# Designing a nanobody against an actinomycete acyl carrier protein

The target is an acyl carrier protein from Actinomycetes: MPESTTGLRERVTGIISDQFDVPSERIRPEATFADLDLDSLALIELAAVLEEELDVQVTDQSVTMNDTLGKVLELLEAKGAAS

The starting nanobody, numbered sequentially along its chain, is: QVQLQESGGGLVQPGGSLRLSCAASGSIYSNDLMGWYRQAPGKQREPVAISLKGDRTHYAEPVKGRFTISRDNAQNKVYLQMNSLKPEDTAVYYCWLLNLRYRERSWGQGTQVTVSS

Here is the predicted structure of the unmutated complex.
Amino acid sequence: MPESTTGLRERVTGIISDQFDVPSERIRPEATFADLDLDSLALIELAAVLEEELDVQVTDQSVTMNDTLGKVLELLEAKGAAS
Amino acid sequence: QVQLQESGGGLVQPGGSLRLSCAASGSIYSNDLMGWYRQAPGKQREPVAISLKGDRTHYAEPVKGRFTISRDNAQNKVYLQMNSLKPEDTAVYYCWLLNLRYRERSWGQGTQVTVSS
């Protein structure tokens, strides 16, 4: 069966790539948001877009530029599993 | 397209206060992000204060306890009350809005805040 994390990762990667013009090959689970040249405003924007697109509440989470994409994917999966 | 216009900047002494206002024209949704960022000469822009849906707010660490963002959705305005100003608060302050439905950003033209003796 397809993994929901794989589909989620692909969807989040697309949002980051489209919203911030980041090449998809740079958007990896181990990359920090600082590695992707995203600042604190970009993170707040990303969280808000993810809430709207994925119908989950993310902006109440503490995510910094030193956190990884993998952490965000874990938070989103936990929020989706709780619905 | 939303247009944003800031006002209220100026020169103030350390310890002083200013209140910035930002008026938006065009269609605004209650879940849009509105807020303030600033850019000092030679530095990257940084977020200052963000107003989100449901009275939620975020503040940059250097301004917590000193700055207060408020939002009047009925009048399409956002405000930044800046107290206990310090020289390091000197920057151009920009109002911004993110429309979440269309993922469109709008920025104002900026208002200068200078904190100096």

All structures and outcomes here are computed predictions, not laboratory measurements.

## N31→R/L98→A/R103→T

If we swap in N31→R/L98→A/R103→T, does the binder hold the target any differently? Yes, its predicted hold weakens.

In the starting design, our baseline, N31 in CDR1 hydrogen-bonds to target E52. In CDR3, L98 rests against target E45, while R103 grazes target I15, Q19, V49 and E53. The new design has no reliable placement, and we cannot tell which replacement is responsible.

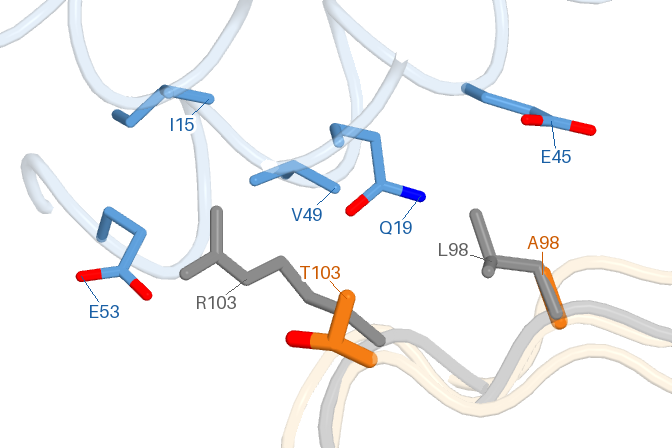
R103→T and L98→A overlaid on the earlier pose near target Q19, E45, V49 and E53, with old side chains gray, new ones orange and target residues blue. Here and below, any dashes link polar atoms that lie close in one sampled model; the description keeps to bonds found in a majority of the models.

## R105→K

Would R105→K make a stronger or a weaker candidate? Neither; the prediction is about the same.

R105 in CDR3 lies against target E45 and forms a salt bridge with it. Lysine, also positive, keeps the bridge but not the packing. Binder W96 and L98 also lose their packing on target L41 and E45, respectively, at no evident cost.

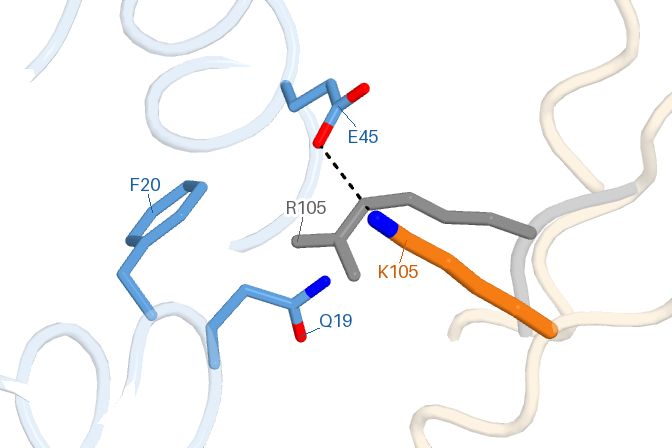
R105→K beside target Q19, F20 and E45.

## N31→H

Up, down or flat: how does N31→H affect predicted binding? Flat.

The bulkier histidine only brushes target E52, where asparagine made a hydrogen bond, and binder L100 slips off target A48. That hydrogen bond appears dispensable here.

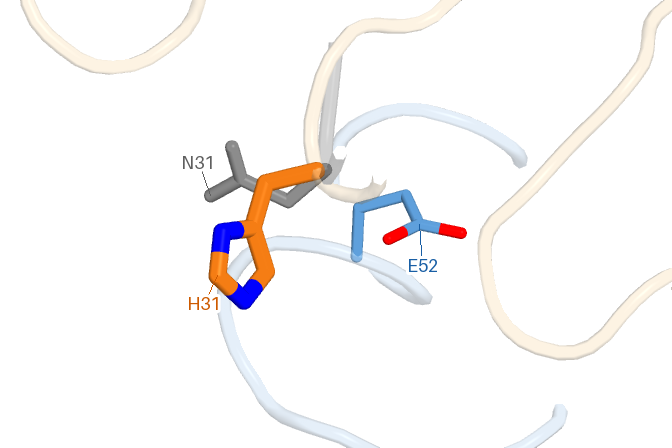
N31→H near target E52, with the old binder overlaid on the new pose.

## R103→L

Would R103→L be a step backward? No, in the model it is more like standing still.

Arginine only skims the target in this baseline, and leucine likewise just reaches target Q19 and E53. Binder K53 gains a salt bridge to target E52, while binder W96, L98 and L100 lose some packing. These shifts may offset each other.

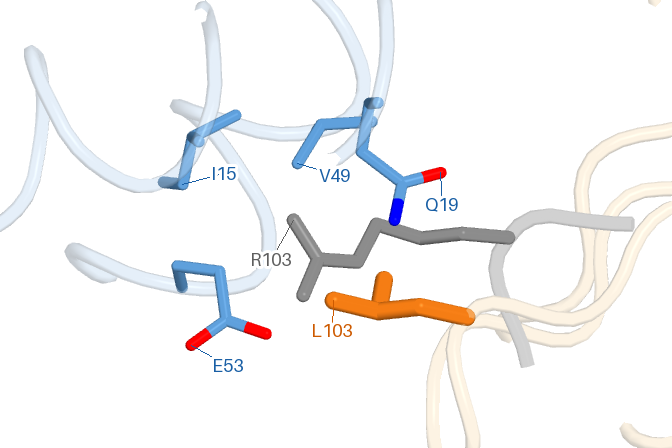
R103→L beside target I15, Q19, V49 and E53.

## L100→P/R103→N/R105→Y

True or false: with L100→P/R103→N/R105→Y, the binder no longer binds as well as the baseline. True, it is predicted to bind less well.

No dependable pose emerges. These CDR3 replacements remove the leucine covering target A48 and V49, along with two positive charges facing an acidic surface. Proline also constrains the backbone. Any of these could contribute.

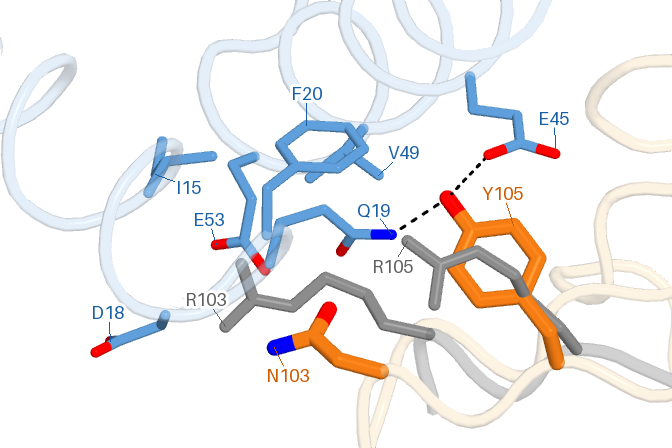
R103→N and R105→Y near target D18, Q19, E45, V49 and E53.

## R105→V

Does swapping in R105→V change the binder's hold? Not really; the computed result is much as before.

Short, uncharged valine gives up both the packing and the salt bridge with target E45, and only grazes target Q19. The baseline does not seem to depend on that charge pair.

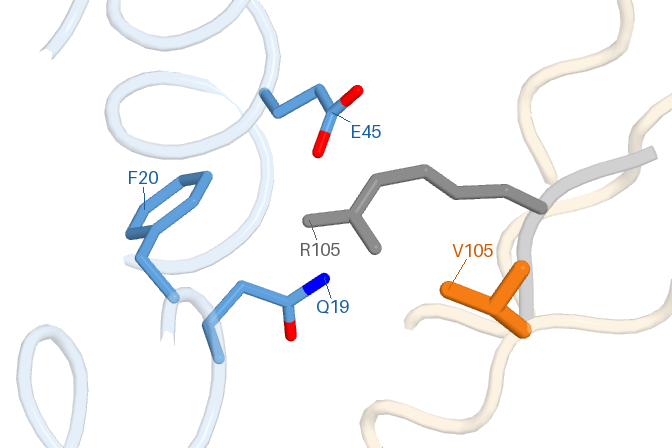
R105→V beside target Q19, F20 and E45.

## R105→S

Is R105→S a stronger or a weaker candidate? It seems equivalent in the prediction.

Serine's hydroxyl offers target E45 a hydrogen bond in place of the salt bridge. Framework P47 of the binder gains contact with target I44, while binder N31 loses its bond to target E52. Position 105 thus accepts charged, nonpolar and small polar side chains.

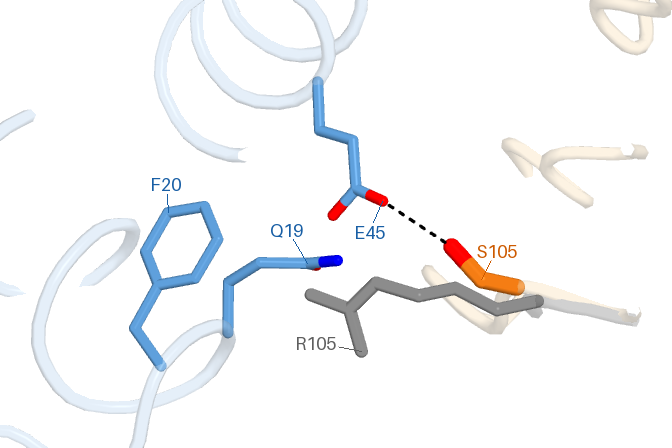
R105→S beside target Q19, F20 and E45.

## L33→F/I50→L/R105→G

Does L33→F/I50→L/R105→G send predicted binding up, down or nowhere? Down.

In the baseline, L33 in CDR1 sits against target I44 and A48, and I50 in CDR2 also meets I44. The new design cannot be placed with confidence. Phenylalanine might crowd this helical patch, but the reshaped position 50 and the flexible glycine, which gives up the bridge to target E45, are also suspects.

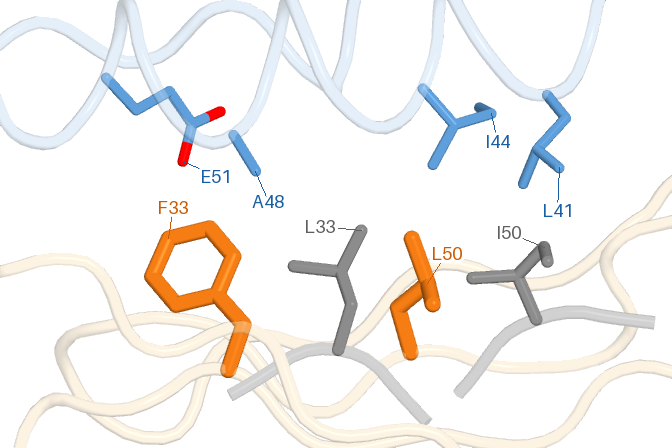
L33→F and I50→L near target L41, I44, A48 and E51.

## R56→V

Would R56→V set the binder back? No, its predicted binding stays about level.

R56 in CDR2 forms a salt bridge with target E51 and a hydrogen bond to T59, in a target loop. Valine makes no consistent contact. Exposed polar interactions compete with water, which may explain why losing these costs so little.

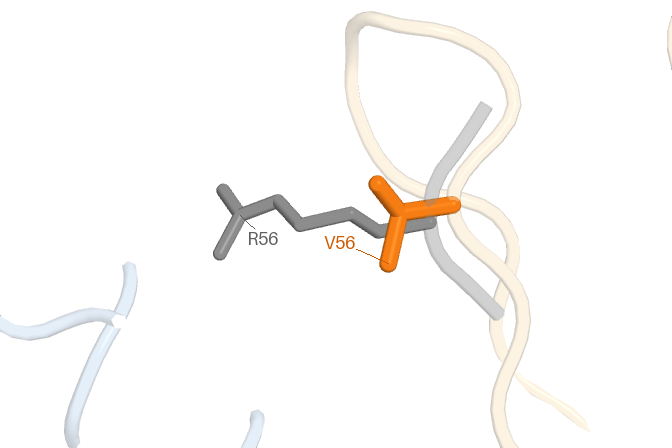
R56→V with the old binder overlaid on the new pose and no target residue close enough to draw.

## I50→D

True or false: with I50→D, the binder no longer matches the baseline. False; it is predicted to bind better.

Aspartate still touches target I44, as isoleucine did. Around it, binder P47 and W96 gain packing on I44, and the binder's framework R45 settles against target L41. A closer fit over this hydrophobic patch may be the benefit, though the contacts do not explain why an acidic residue brings it about. This design becomes the baseline.

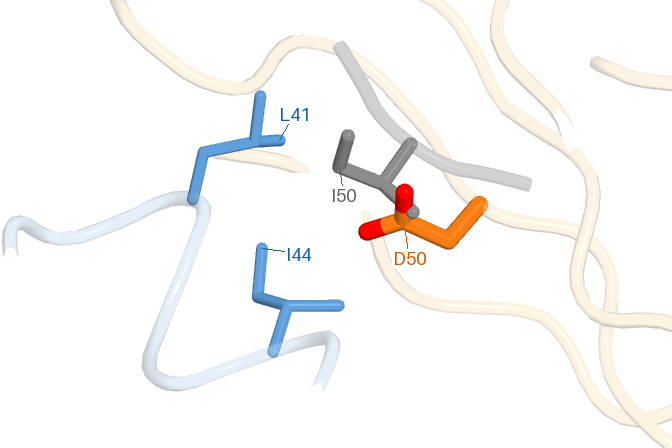
I50→D beside target L41 and I44.

## L33→T/L52→E/R105→F

If we introduce L33→T/L52→E/R105→F, does the binder hold on differently? Yes, its predicted hold is far weaker.

The model finds no convincing pose. Threonine offers less nonpolar surface to target I44 and A48. Glutamate replaces the CDR2 leucine resting on target T59, adding negative charge near an acidic face. Phenylalanine cannot reproduce R105's bridge to target E45 or its hydrogen bond, in this baseline, to the target's Q19 backbone. Their separate effects are unknown.

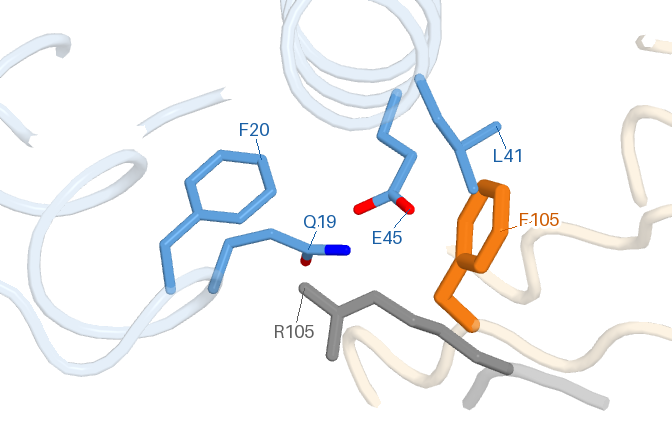
R105→F near target Q19, F20, L41 and E45.

## K53→R

Would K53→R give a stronger or a weaker candidate? Stronger, the prediction suggests.

K53 in CDR2 forms a salt bridge with target E52. Arginine bridges both E51 and E52 and also lies against E51, probably because its broad guanidinium group can span neighboring carboxylates. Binder D50 loses its contact with target I44, so that contact appears unnecessary. The baseline now carries I50→D/K53→R.

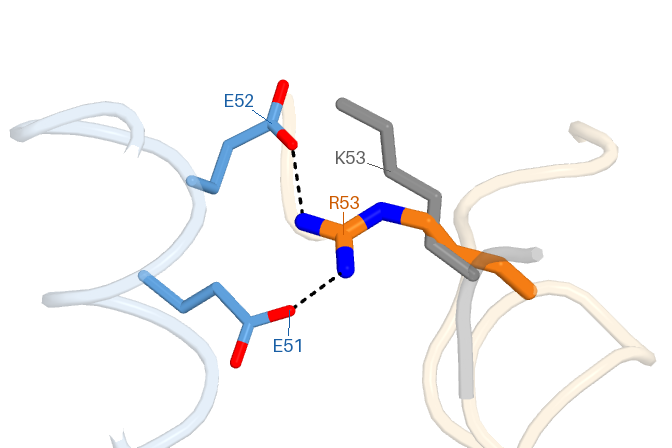
K53→R beside target E51 and E52.

## L33→I

Up, down or flat: what does L33→I do to predicted binding? Down, by a long way.

Leucine fits against target I44 and A48, whereas isoleucine hardly reaches them. The two are equal in size, but isoleucine branches closer to the backbone, a shape that seems to fit poorly among this baseline's other side chains.

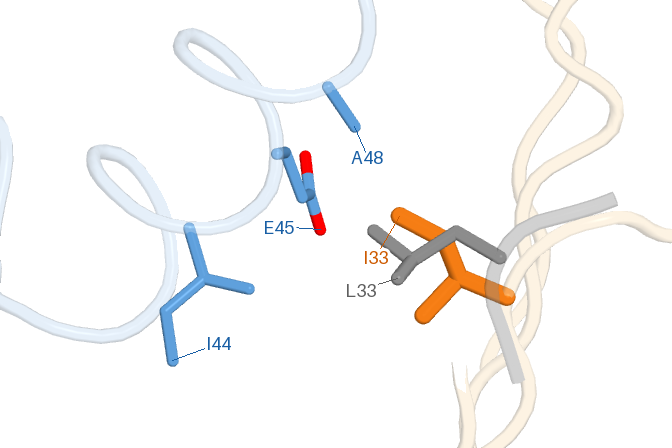
L33→I beside target I44, E45 and A48.

## R103→A

Would R103→A be a step backward? Yes, predicted binding worsens sharply.

In the current baseline, R103 lies against target Q19, V49 and E53 and forms a salt bridge with E53. Alanine has neither the reach nor the charge, and no reliable pose remains. Leucine was tolerated when R103 only skimmed the target, so either the position has grown in importance or alanine is simply too small.

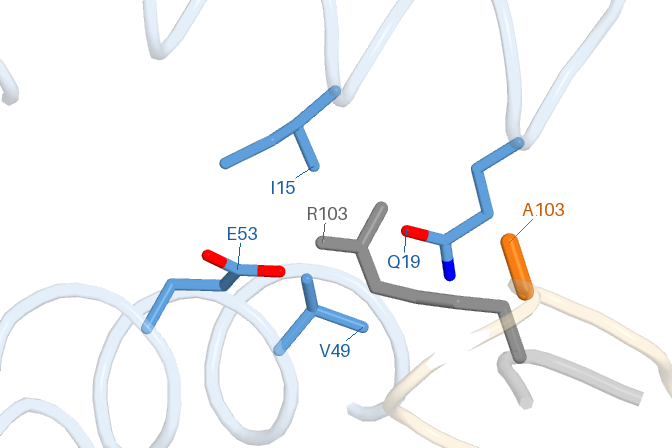
R103→A beside target I15, Q19, V49 and E53.

## L33→I/L98→F/L100→I

True or false: with L33→I/L98→F/L100→I, the binder falls short of the baseline. False; its predicted binding improves.

F98 keeps leucine's contact with target E45 and extends to V49. I100 covers target A48, V49 and E52, as L100 did, and I33 now sits properly against target I44 and A48. Binder W96 and R103 lose packing on target E45 and E53, respectively, and R105 loses its bond to the target's Q19 backbone.

Since L33→I alone fared badly, the CDR3 replacements presumably create a fit that accommodates it, though neither is tested separately. All three join the baseline.

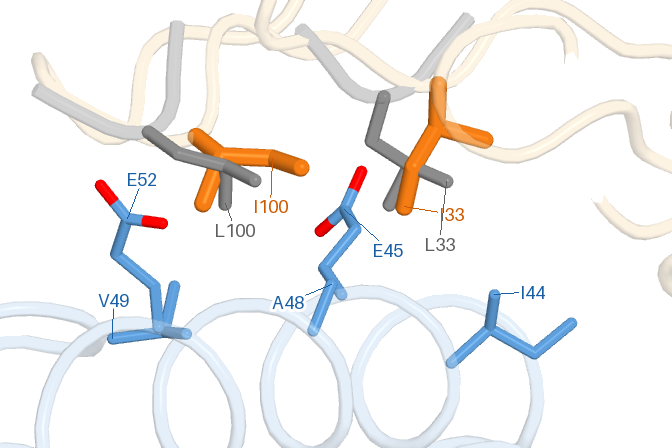
L100→I and L33→I near target I44, E45, A48, V49 and E52.

## F98→N

Does swapping in F98→N alter the binder's hold? Yes, it loosens greatly in the model.

Asparagine trades the ring's packing on target E45 and V49 for a hydrogen bond to target Q19. Binder I33 shifts from target I44 toward V49 and E52. Binder R53 loses its bridge to target E51 while gaining a backbone hydrogen bond with E52, and binder N31 lets go of E52. Nonpolar bulk at position 98 seems to keep the surrounding contacts aligned.

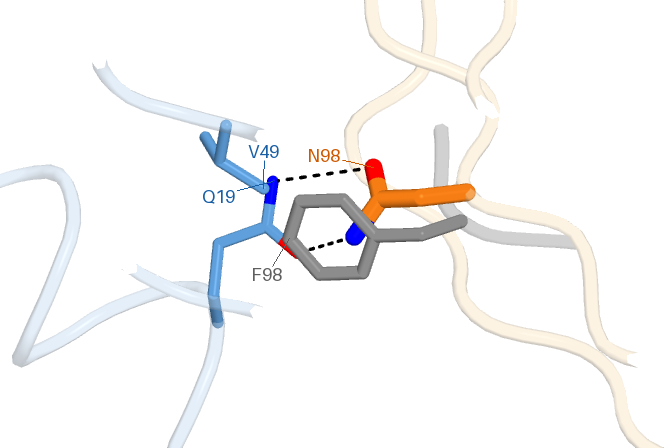
F98→N near target Q19 and V49, with the old binder overlaid on the new pose.

## I33→R

Would I33→R make a stronger or a weaker candidate? Much weaker, by the prediction.

Isoleucine rests on target I44 and A48, while the arginine design has no trustworthy placement. Although the target is acidic, this spot is nonpolar and probably cannot accommodate a long, charged side chain.

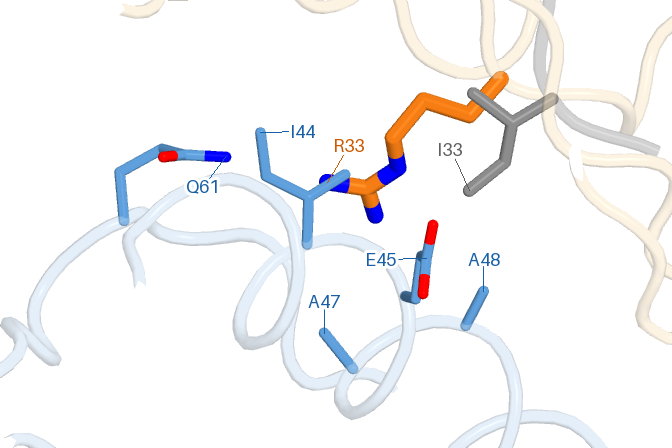
I33→R near target I44, E45, A47, A48 and Q61.

## The final design

The best design carries L33→I/I50→D/K53→R/L98→F/L100→I. It is predicted to bind far better than the start, with a confidently modelled interface.

Its sequence is: QVQLQESGGGLVQPGGSLRLSCAASGSIYSNDIMGWYRQAPGKQREPVADSLRGDRTHYAEPVKGRFTISRDNAQNKVYLQMNSLKPEDTAVYYCWLFNIRYRERSWGQGTQVTVSS

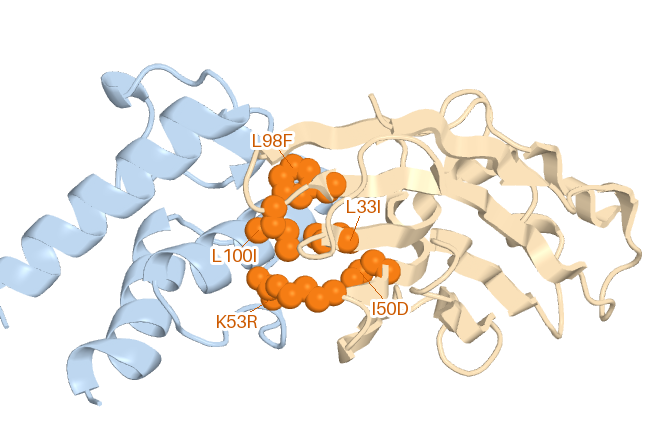
The whole final complex, with the target pale blue, the binder pale orange and side chains that differ from the start as orange spheres.

## What this target wants

The predictions favor close nonpolar packing along the target helix bearing L41, I44, A48 and V49. Binder Y37, R45, P47 and W96 cover L41, with P47 and W96 also reaching I44. Positions 33, 98 and 100 continue along the helix, favoring an aliphatic side chain at 33, hydrophobic bulk at 98 and an aliphatic partner at 100. Their shapes are best chosen together, since isoleucine at 33 is favored only alongside F98 and I100. Aspartate is preferred to isoleucine at 50, possibly through its effect on neighboring contacts.

Around this patch, the predictions favor well-placed arginines: binder R53 pairs with target E51 and E52, and binder R103 with target D18 and E53. Binder N31, R56 and R105 also make polar contacts, but each tolerates replacement in the starting design.

The models argue against arginine at 33, a small polar residue at 98, and trimming an engaged R103 to alanine. Positive charge appears to help where it meets the target's carboxylates and leaves the hydrophobic packing intact.